Student: The target is endodeoxyribonuclease RusA: MKYSFTIPGRMRGLNEYIDSCRRNAKGGGRMKRKEQDWVVFCIRNKFRGVHIKHPVIIHYHWYEPNRRRDLDNIAGFGHKVIQDALVECGVLANDGWKEVCGFTDTFSVSQKEPYITVELEEVIR

The starting antibody Fv, numbered sequentially along each chain, is: VH: EVQLVESGGGLVQPGGSLRLSCAASGFSVRFSLINWVRQAPGKGLEWVSYISGVNDSTYYADSVKGRFTISRDNAKNSLYLQMNSLRAEDTAVYYCARNNPFYSDGEGPWHWGQGTLVTVSS VL: DIQLTQSPSSLSASVGDRVTITCQASQDIDDYLNWYQQKPGKAPKLLIYDADTLQTGVPSRFSGSGSGTDFTFTISSLQPEDIATYYCQQDHDLRPVTFGGGTKVEIK

Predicted starting complex, target first:
């Protein structure tokens, strides 16, 4: 079974997170909290009472405004934020190996409107 | 540059109808969270309605529920507020306001249009 | 809905004075508080977001502080062009966002 949702906008990446931590001891936590809160909003608007019980592969599709950011800068922070939001909403019980057994990333350009689509594919034996 | 331009305001009699438009540029309305906020003369700001870009969820203030309808036209990159059964207390300047959750340093999460005046009077 | 209680409702001060406006939320909103300036006939202008972060192009005499439920907006040295009404706004709960009642600032 597959579940999907969309996160409008261009999430900040790993370099922005590191810079925020360097400028202020609490800056990184503040930034991550705000990014995660928006993802939680998106999840709750799409899913009502969804609790996935089988392991998933998470397919991330990143629609970036241009090609300037390195792919691991985009995905590295984004995986943590999105997976933590899925756990906070109860869609996943946890983000360990039993719940998330893999992920994939694809990257495309959407100059006028960046966004992310997230697909959770249940893995059945 | 992000811009929001409201139009369609005017004078209307009680019980009448009016449709407001919000034309967006510099961003797509398709996935945006956009609100209508109003301000009666000499009064504060009052939230009216929003439409979510996530799943087209709509939400309304109790004072307008059942009379106002928010909608979006992605092809025209515009929002609308259909106002029916208008009352004197609906007299206000109506603003559209966009929430951008992933804002850049120095560019806050909210952008506002200039507003359009609606006057409901006999 | 999250209620915002803004104080004072109006004030008068001389040019050069330090002006302080407060906003109290009915529940913990972390730092999800914004400050707007509104001049007659104009749309609200965002000055401060995330309680304490200055919008680009806004003079440094404007500042904000606070988190949780108690927030403060300060004009360090009031200028004639600062005559306006100031509003706090929370965006912690987007269903709906809410506003303070406003503070009208005038020059003596």
């Amino acid at each position: 079974m597959k579940y999907s949702f969309t996160i409008p906008g261009r999430m900040r990446g790993l370099n922005e997170y590191i810079d925020s931590c360097r400028r202020n001891a609490k800056g990184g936590g503040r930034m991550k909290r705000k990014e995660q809160d928006w993802v939680v909003f998106c999840i709750r608007n799409k899913f009502r009472g969804v609790h996935i019980k089988h392991p998933v592969i998470i397919h991330y599709h990143w629609y970036e405004p241009n090609r300037r950011r390195d792919l691991d800068n985009i995905a590295g922070f984004g995986h943590k934020v999105i997976q933590d939001a899925l756990v906070e909403c109860g869609v996943l019980a946890n983000d360990g190996w039993k719940e998330v057994c893999g992920f994939t990333d694809t990257f495309s350009v959407s100059q006028k409107e960046p966004y992310i689509t997230v697909e959770l594919e249940e893995v059945i034996r | 540059e992000v811009q929001l331009v409201e139009s369609g305001g005017g004078l209307v009699q009680p019980g009448g109808s009016l449709r407001l438009s919000c034309a967006a540029s510099g961003f797509s309305v398709r996935f945006s969270l956009i609100n209508w906020v109003r301000q009666a003369p000499g009064k504060g700001l009052e939230w009216v309605s929003y439409i979510s870009g996530v799943n087209d969820s709509t939400y309304y203030a109790d004072s307008v529920k059942g009379r106002f309808t928010i909608s979006r036209d992605n092809a025209k990159n515009s929002l609308y507020l259909q106002m029916n059964s208008l009352r004197a207390e609906d007299t206000a300047v109506y603003y559209c306001a966009r929430n951008n959750p992933f804002y850049s340093d120095g560019e806050g999460p909210w952008h506002w249009g200039q507003g359009t005046l609606v006057t409901v009077s006999s | 809905d999250i209620q915002l209680t803004q104080s004072p409702s109006s004030l008068s001060a001389s040019v050069g004075d330090r002006v302080t406006i407060t906003c109290q939320a009915s529940q913990d909103i972390d730092d999800y508080l914004n400050w707007y300036q509104q001049k007659p006939g104009k749309a609200p202008k965002l000055l401060i977001y995330d309680a304490d972060t200055l919008q680009t192009g806004v003079p440094s005499r404007f500042s904000g502080s606070g988190s949780g439920t108690d927030f403060t907006f300060t004009i360090s040295s009031l200028q004639p062009e600062d005559i306006a009404t100031y509003y706090c706004q929370q965006d912690h709960d987007l269903r709906p966002v809410t506003f303070g009642g406003g503070t009208k600032v005038e020059i003596k």

Tutor: All structures and binding outcomes here are computed predictions, and none comes from an experiment.

Student: The first variant combines heavy F31K and S52R. F31 lies against target T6, P8 and Y115, while S52 just grazes target F41 and N45. What happens?

Tutor: It ranks far lower than the start, which stays the baseline. No reliable pose emerges, so the cause is uncertain, but two long, charged side chains may suit this largely nonpolar patch poorly.

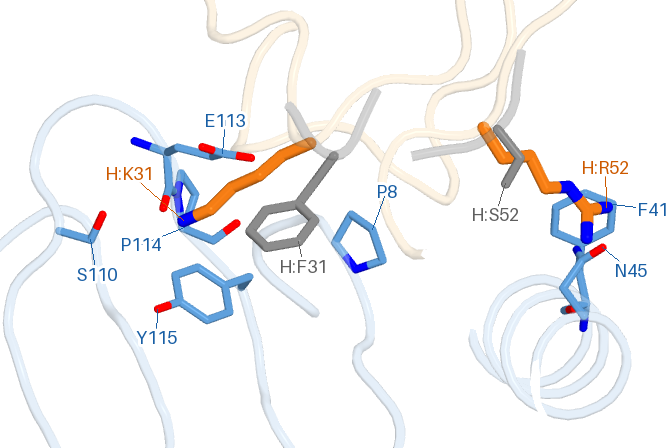
Heavy F31K and S52R laid onto the earlier pose, with old side chains gray, new ones orange, and target residues including P8, F41, N45 and Y115 blue. Here and below, any dashes link polar atoms that lie close in one sampled model; the text follows the consensus of the predictions, so the two can differ.

Student: What about heavy S57W? The serine has no steady contact with the target.

Tutor: Predicted affinity falls. The complex cannot be placed with confidence, so contacts offer no explanation, though tryptophan may be too bulky here.

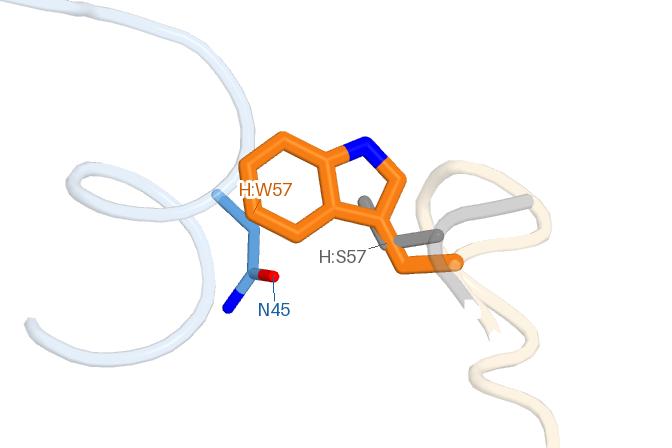
Heavy S57W beside target N45.

Student: Heavy N99F and S104D change two CDR-H3 residues, neither in regular contact with the target. How do they fare?

Tutor: This variant ranks higher and becomes the baseline. F99 rests against target W38, while D104 finds no steady partner. A hydrogen bond to target R30 also passes from light D50 to light T53. The new aromatic packing is a plausible reason for the gain, but the two edits are not separated.

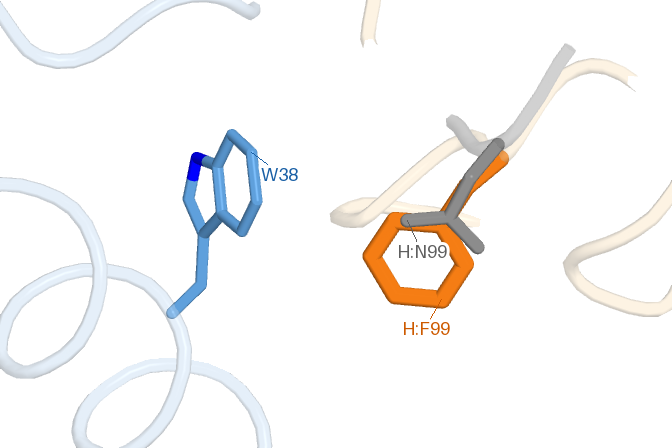
Heavy N99F with target W38.

Student: Light Y32 sits against target K34 and D37 and hydrogen-bonds to the latter. What does Y32R do?

Tutor: It ranks lower. The arginine forms a salt bridge with target D37, but the ring's packing disappears, as does the bridge from light D31 to target K34. A complementary charge apparently cannot replace tyrosine's fit against this helix.

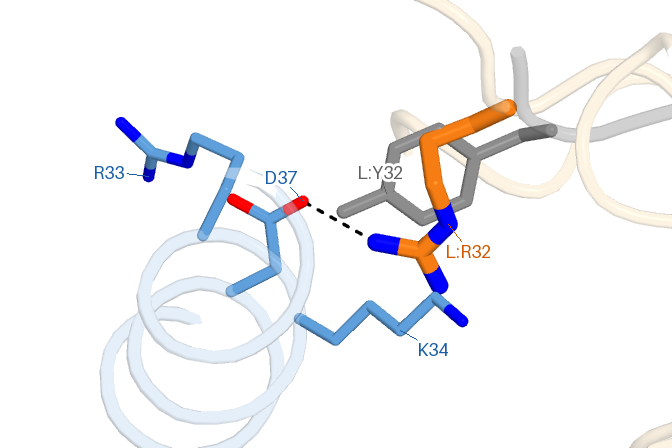
Light Y32R with target R33, K34 and D37.

Student: Next, heavy S28Y comes with light R95E. S28 touches and hydrogen-bonds to target E113. R95 hydrogen-bonds to target N45, close to the like charge of target R48.

Tutor: Predicted affinity falls. Y28 meets target K112 and E113 without the hydrogen bond, while E95 keeps the bond to target N45 and touches F41. Losing the serine's bond may outweigh the relief of charge repulsion, though either edit could be responsible.

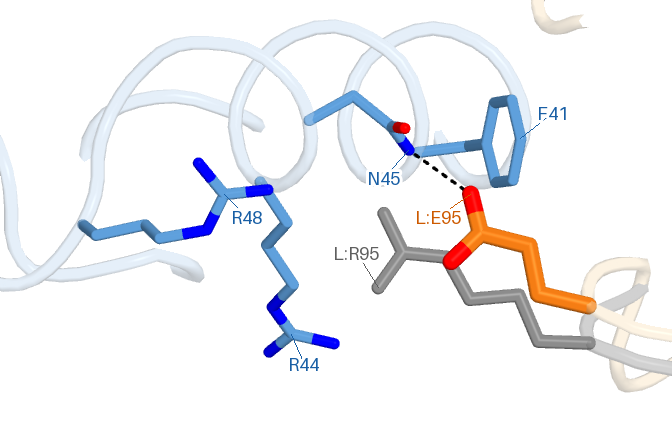
Light R95E with target F41, R44, N45 and R48.

Student: And heavy Y50H with heavy D105E? Y50 only brushes target F41, and D105 forms a salt bridge with target R23.

Tutor: The ranking is about the same, so the baseline stays. H50 has no steady contact, and E105 keeps the bridge. Giving up a marginal contact while preserving a charge probably changes little.

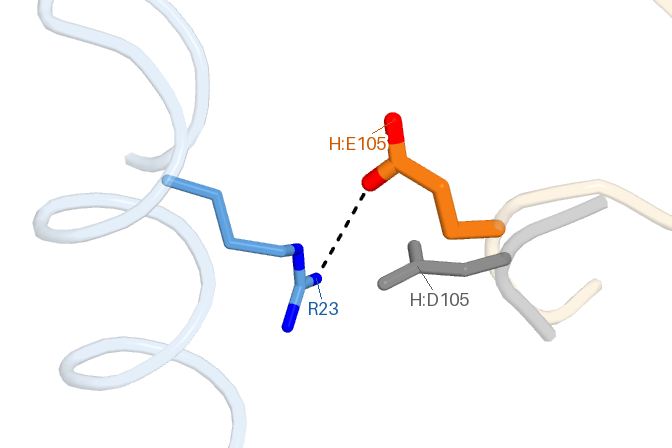
Heavy D105E beside target R23.

Student: Suppose heavy D105E, at that bridge to target R23, is paired with light D31N. D31 forms salt bridges with target R30 and K34.

Tutor: That pair ranks lower. N31 touches target R30 and hydrogen-bonds to K34, but E105 now has no steady partner, and light D52 and T53 lose their bonds to target R30. The combined loss of polar links may matter more than any single bridge.

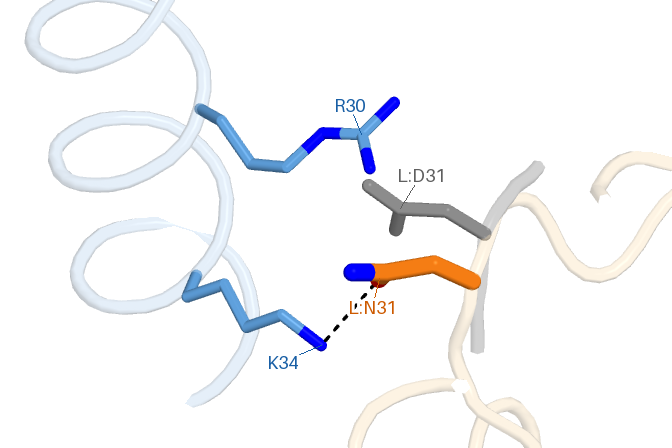
Light D31N with target R30 and K34.

Student: What of heavy V54R with light D50Q? V54 nestles against target P8, C42 and N45. D50 touches target R30 and forms a salt bridge with K34.

Tutor: Predicted affinity falls sharply, and there is no dependable pose to inspect. Arginine may crowd the valine's site, while glutamine removes a negative charge facing a basic stretch of helix.

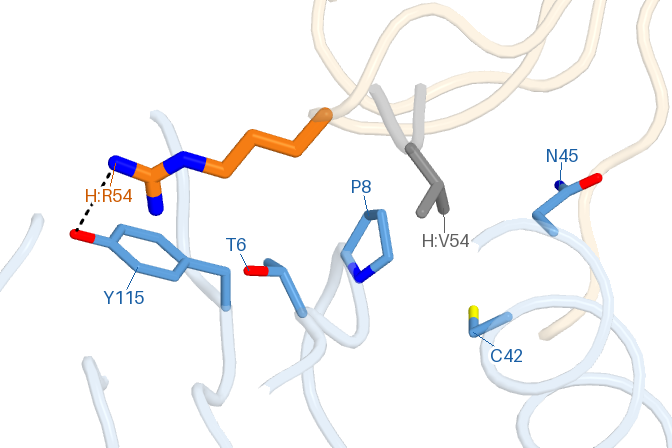
Heavy V54R among target T6, P8, C42, N45 and Y115.

Student: Heavy S28V and light Y32D change the residues that hydrogen-bond to target E113 and D37, respectively. Where does that variant rank?

Tutor: Far lower than the baseline. V28 still touches target E113, but its side chain cannot hydrogen-bond. D32 gains a salt bridge with target K34 while sitting near the like charge of target D37. That repulsion, the missing ring and the lost bonds could all contribute.

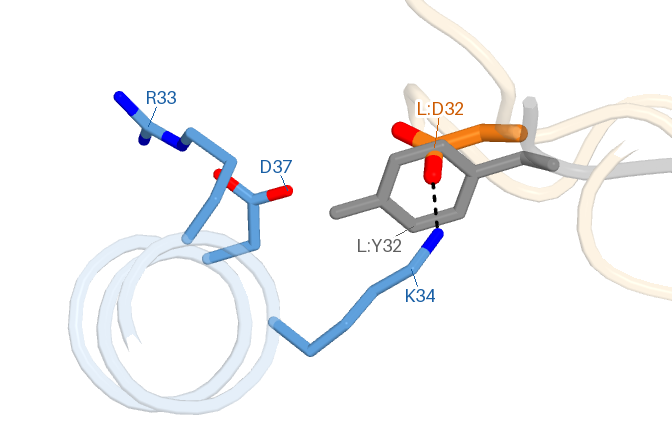
Light Y32D with target R33, K34 and D37.

Student: What if those same partners of target E113 and D37 take the edits heavy S28D and light Y32Q?

Tutor: Predicted affinity falls steeply here too. The pose is too uncertain to assign contacts, but D28 could repel target E113, and glutamine lacks the tyrosine's flat packing surface.

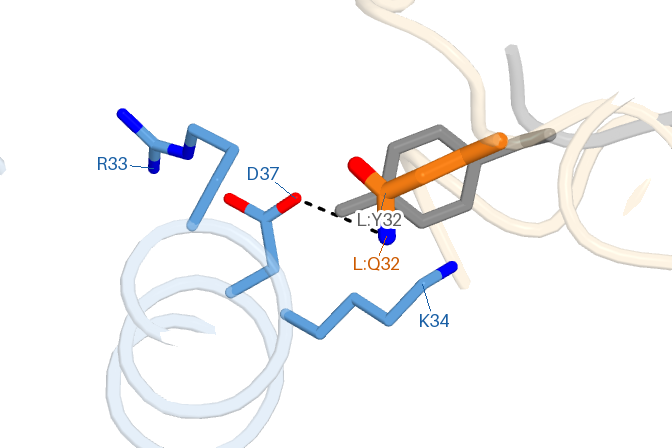
Light Y32Q near target R33, K34 and D37.

Student: How about heavy Y103W with light L94E? Y103 has a backbone hydrogen bond to target R12, and L94 leans on target W38 and F41.

Tutor: The variant ranks far lower, with no trustworthy pose. Placing a carboxylate against two aromatic rings is likely costly, although the larger tryptophan may also disturb CDR-H3.

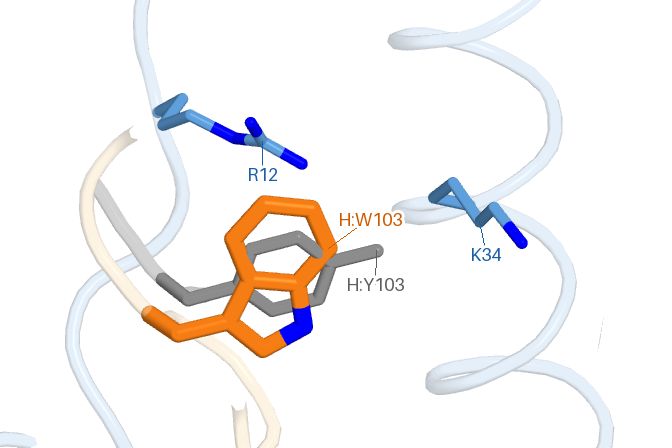
Heavy Y103W with target R12 and K34.

Student: Now take heavy F102W with light D31Y. F102 contacts target I7, G9, R10, M11, E35 and W38, and D31 has its salt bridges to target R30 and K34.

Tutor: There is a large fall in predicted affinity. W102 keeps those neighbours and adds target P8, while Y31 rests on target R30 with neither bridge. The bigger ring at heavy 102 may fit awkwardly despite its reach, but this pair alone cannot show which edit matters.

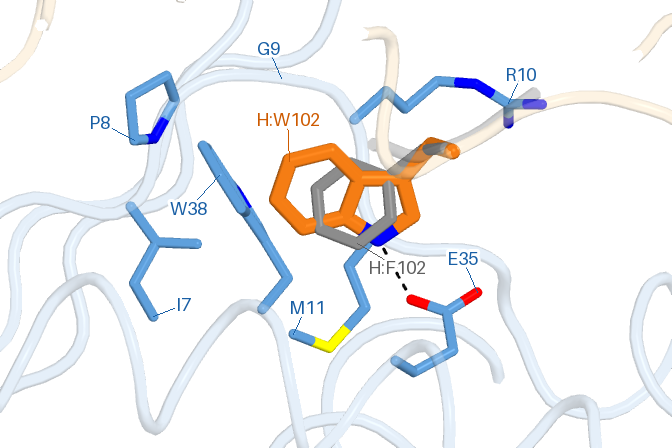
Heavy F102W among target I7 to M11, E35 and W38.

Student: Heavy S52 makes only glancing contact with target F41 and N45. What does S52F do by itself?

Tutor: Predicted affinity rises, and the edit joins the baseline. F52 packs against target P8, W38, F41, C42 and N45. Nearby, heavy V54 shifts its contacts toward target T6, and heavy N55 and S57 gain hydrogen bonds to target N45 as light R95 loses its own. The ring probably fills a hydrophobic space that serine leaves open.

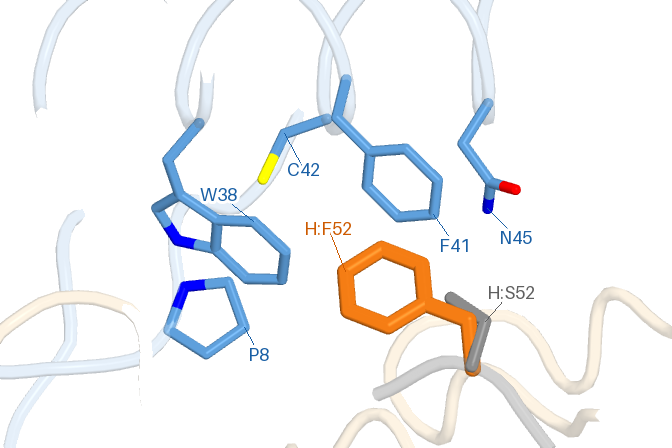
Heavy S52F with target P8, W38, F41, C42 and N45.

Student: What about heavy F102L? The phenylalanine still lies among target I7, G9, R10, M11, E35 and W38.

Tutor: Predicted affinity is essentially unchanged, and the baseline keeps F102. Leucine retains all those contacts except target I7, and heavy D105 gains a salt bridge with target R12. An aromatic ring seems unnecessary here.

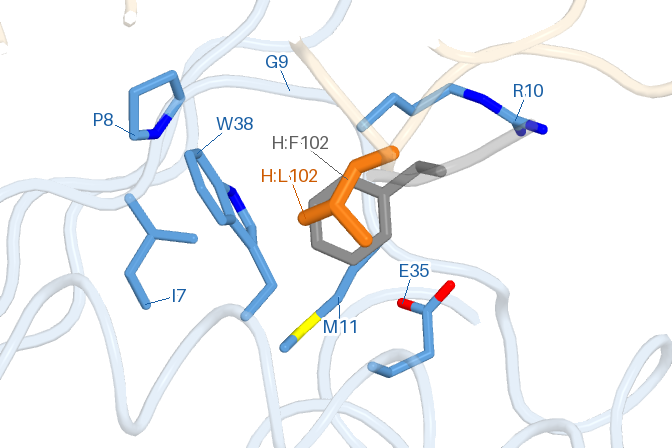
Heavy F102L among target I7 to M11, E35 and W38.

Student: Light D52 forms salt bridges with target K26 and R30. How does D52W compare?

Tutor: It ranks about level and is not carried forward. Tryptophan makes no lasting contact, so both bridges go. They may be worth little, as is common for charge pairs exposed to water.

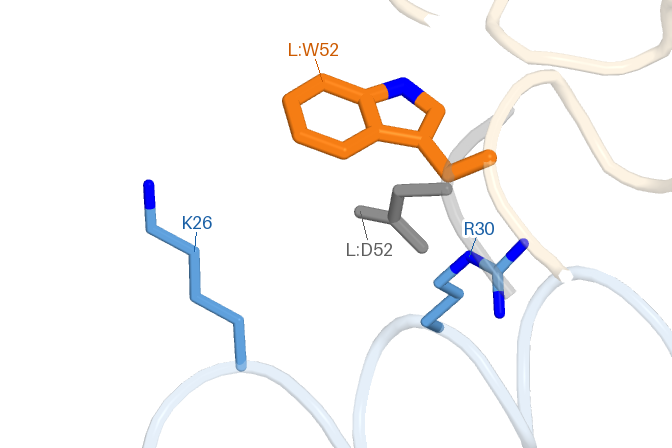
Light D52W with target K26 and R30.

Student: Heavy N55A and F102P come together. N55 hydrogen-bonds to the backbone and side chain of target N45, and F102 has its contacts around target M11, E35 and W38. What follows?

Tutor: The pair ranks higher and becomes the baseline. A55 packs against target N45 and K46, heavy Y50 gains a hydrogen bond to that asparagine, and heavy S57 settles against it. P102 has no steady contact, and heavy Y103 loses its bond to target R12. The contacts do not readily explain the gain. Proline might stiffen the loop, or alanine might let CDR-H2 sit better.

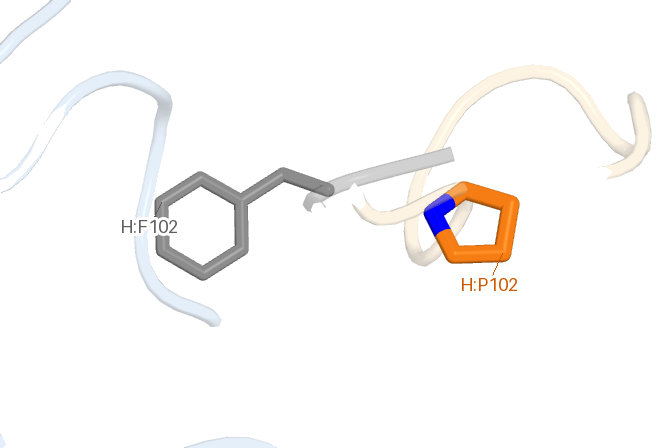
Heavy F102P, with the old binder laid onto the new pose and no target residue near enough to draw.

Student: And light D31Y alone? The aspartate touches target R30 and forms salt bridges with it and with target K34.

Tutor: The ranking hardly moves, so the baseline stands. Y31 lies against target R30 and hydrogen-bonds to its backbone, perhaps making up for the bridges. This points toward heavy F102W as the trouble in the earlier pairing, though the baseline has changed since.

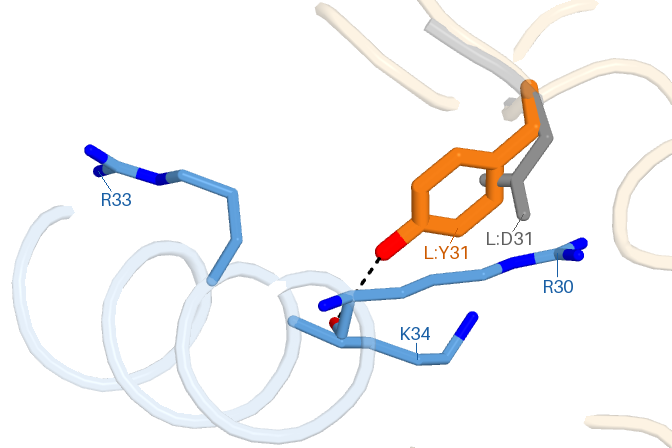
Light D31Y with target R30, R33 and K34.

Student: Which design ranks highest overall?

Tutor: The one carrying heavy S52F, N55A, N99F, F102P and S104D, with the light chain unchanged. It ranks far higher than the start, and its interface is confidently predicted: VH: EVQLVESGGGLVQPGGSLRLSCAASGFSVRFSLINWVRQAPGKGLEWVSYIFGVADSTYYADSVKGRFTISRDNAKNSLYLQMNSLRAEDTAVYYCARFNPPYDDGEGPWHWGQGTLVTVSS VL: DIQLTQSPSSLSASVGDRVTITCQASQDIDDYLNWYQQKPGKAPKLLIYDADTLQTGVPSRFSGSGSGTDFTFTISSLQPEDIATYYCQQDHDLRPVTFGGGTKVEIK

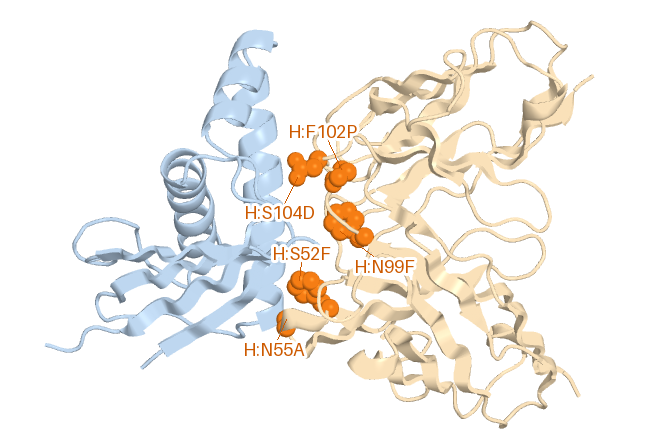
The whole final complex, with the target pale blue, the binder pale orange and side chains that differ from the start as orange spheres.

Student: So what does this target want from a binder?

Tutor: The predictions favor a hydrophobic cover over target W38 and F41, supplied by heavy L33, F52, F99 and P101 and light L94. Phenylalanine at heavy 52 has the clearest support, since it raises predicted affinity alone. Beside it, they favor compact residues at heavy 54 and 55, with the hydroxyls of heavy Y50 and S57 available to target N45.

Around that core, the favored design keeps light Y32 on target D37, a small polar serine at heavy 28 by target E113, and aromatic heavy F31 on target Y115. Acidic light D31, D50 and D52 face target R30 and K34, although D31 or D52 can be replaced singly at little predicted cost. Heavy D104 ends up paired with target R10, and heavy 102 needs no aromatic ring.

The predictions disfavor replacing light Y32 and putting tryptophan at heavy 57 or, probably, heavy 102. Judging from paired edits, they also disfavor charges at heavy 31, 52 and 54 or light 94, where the binder meets the target's nonpolar surface.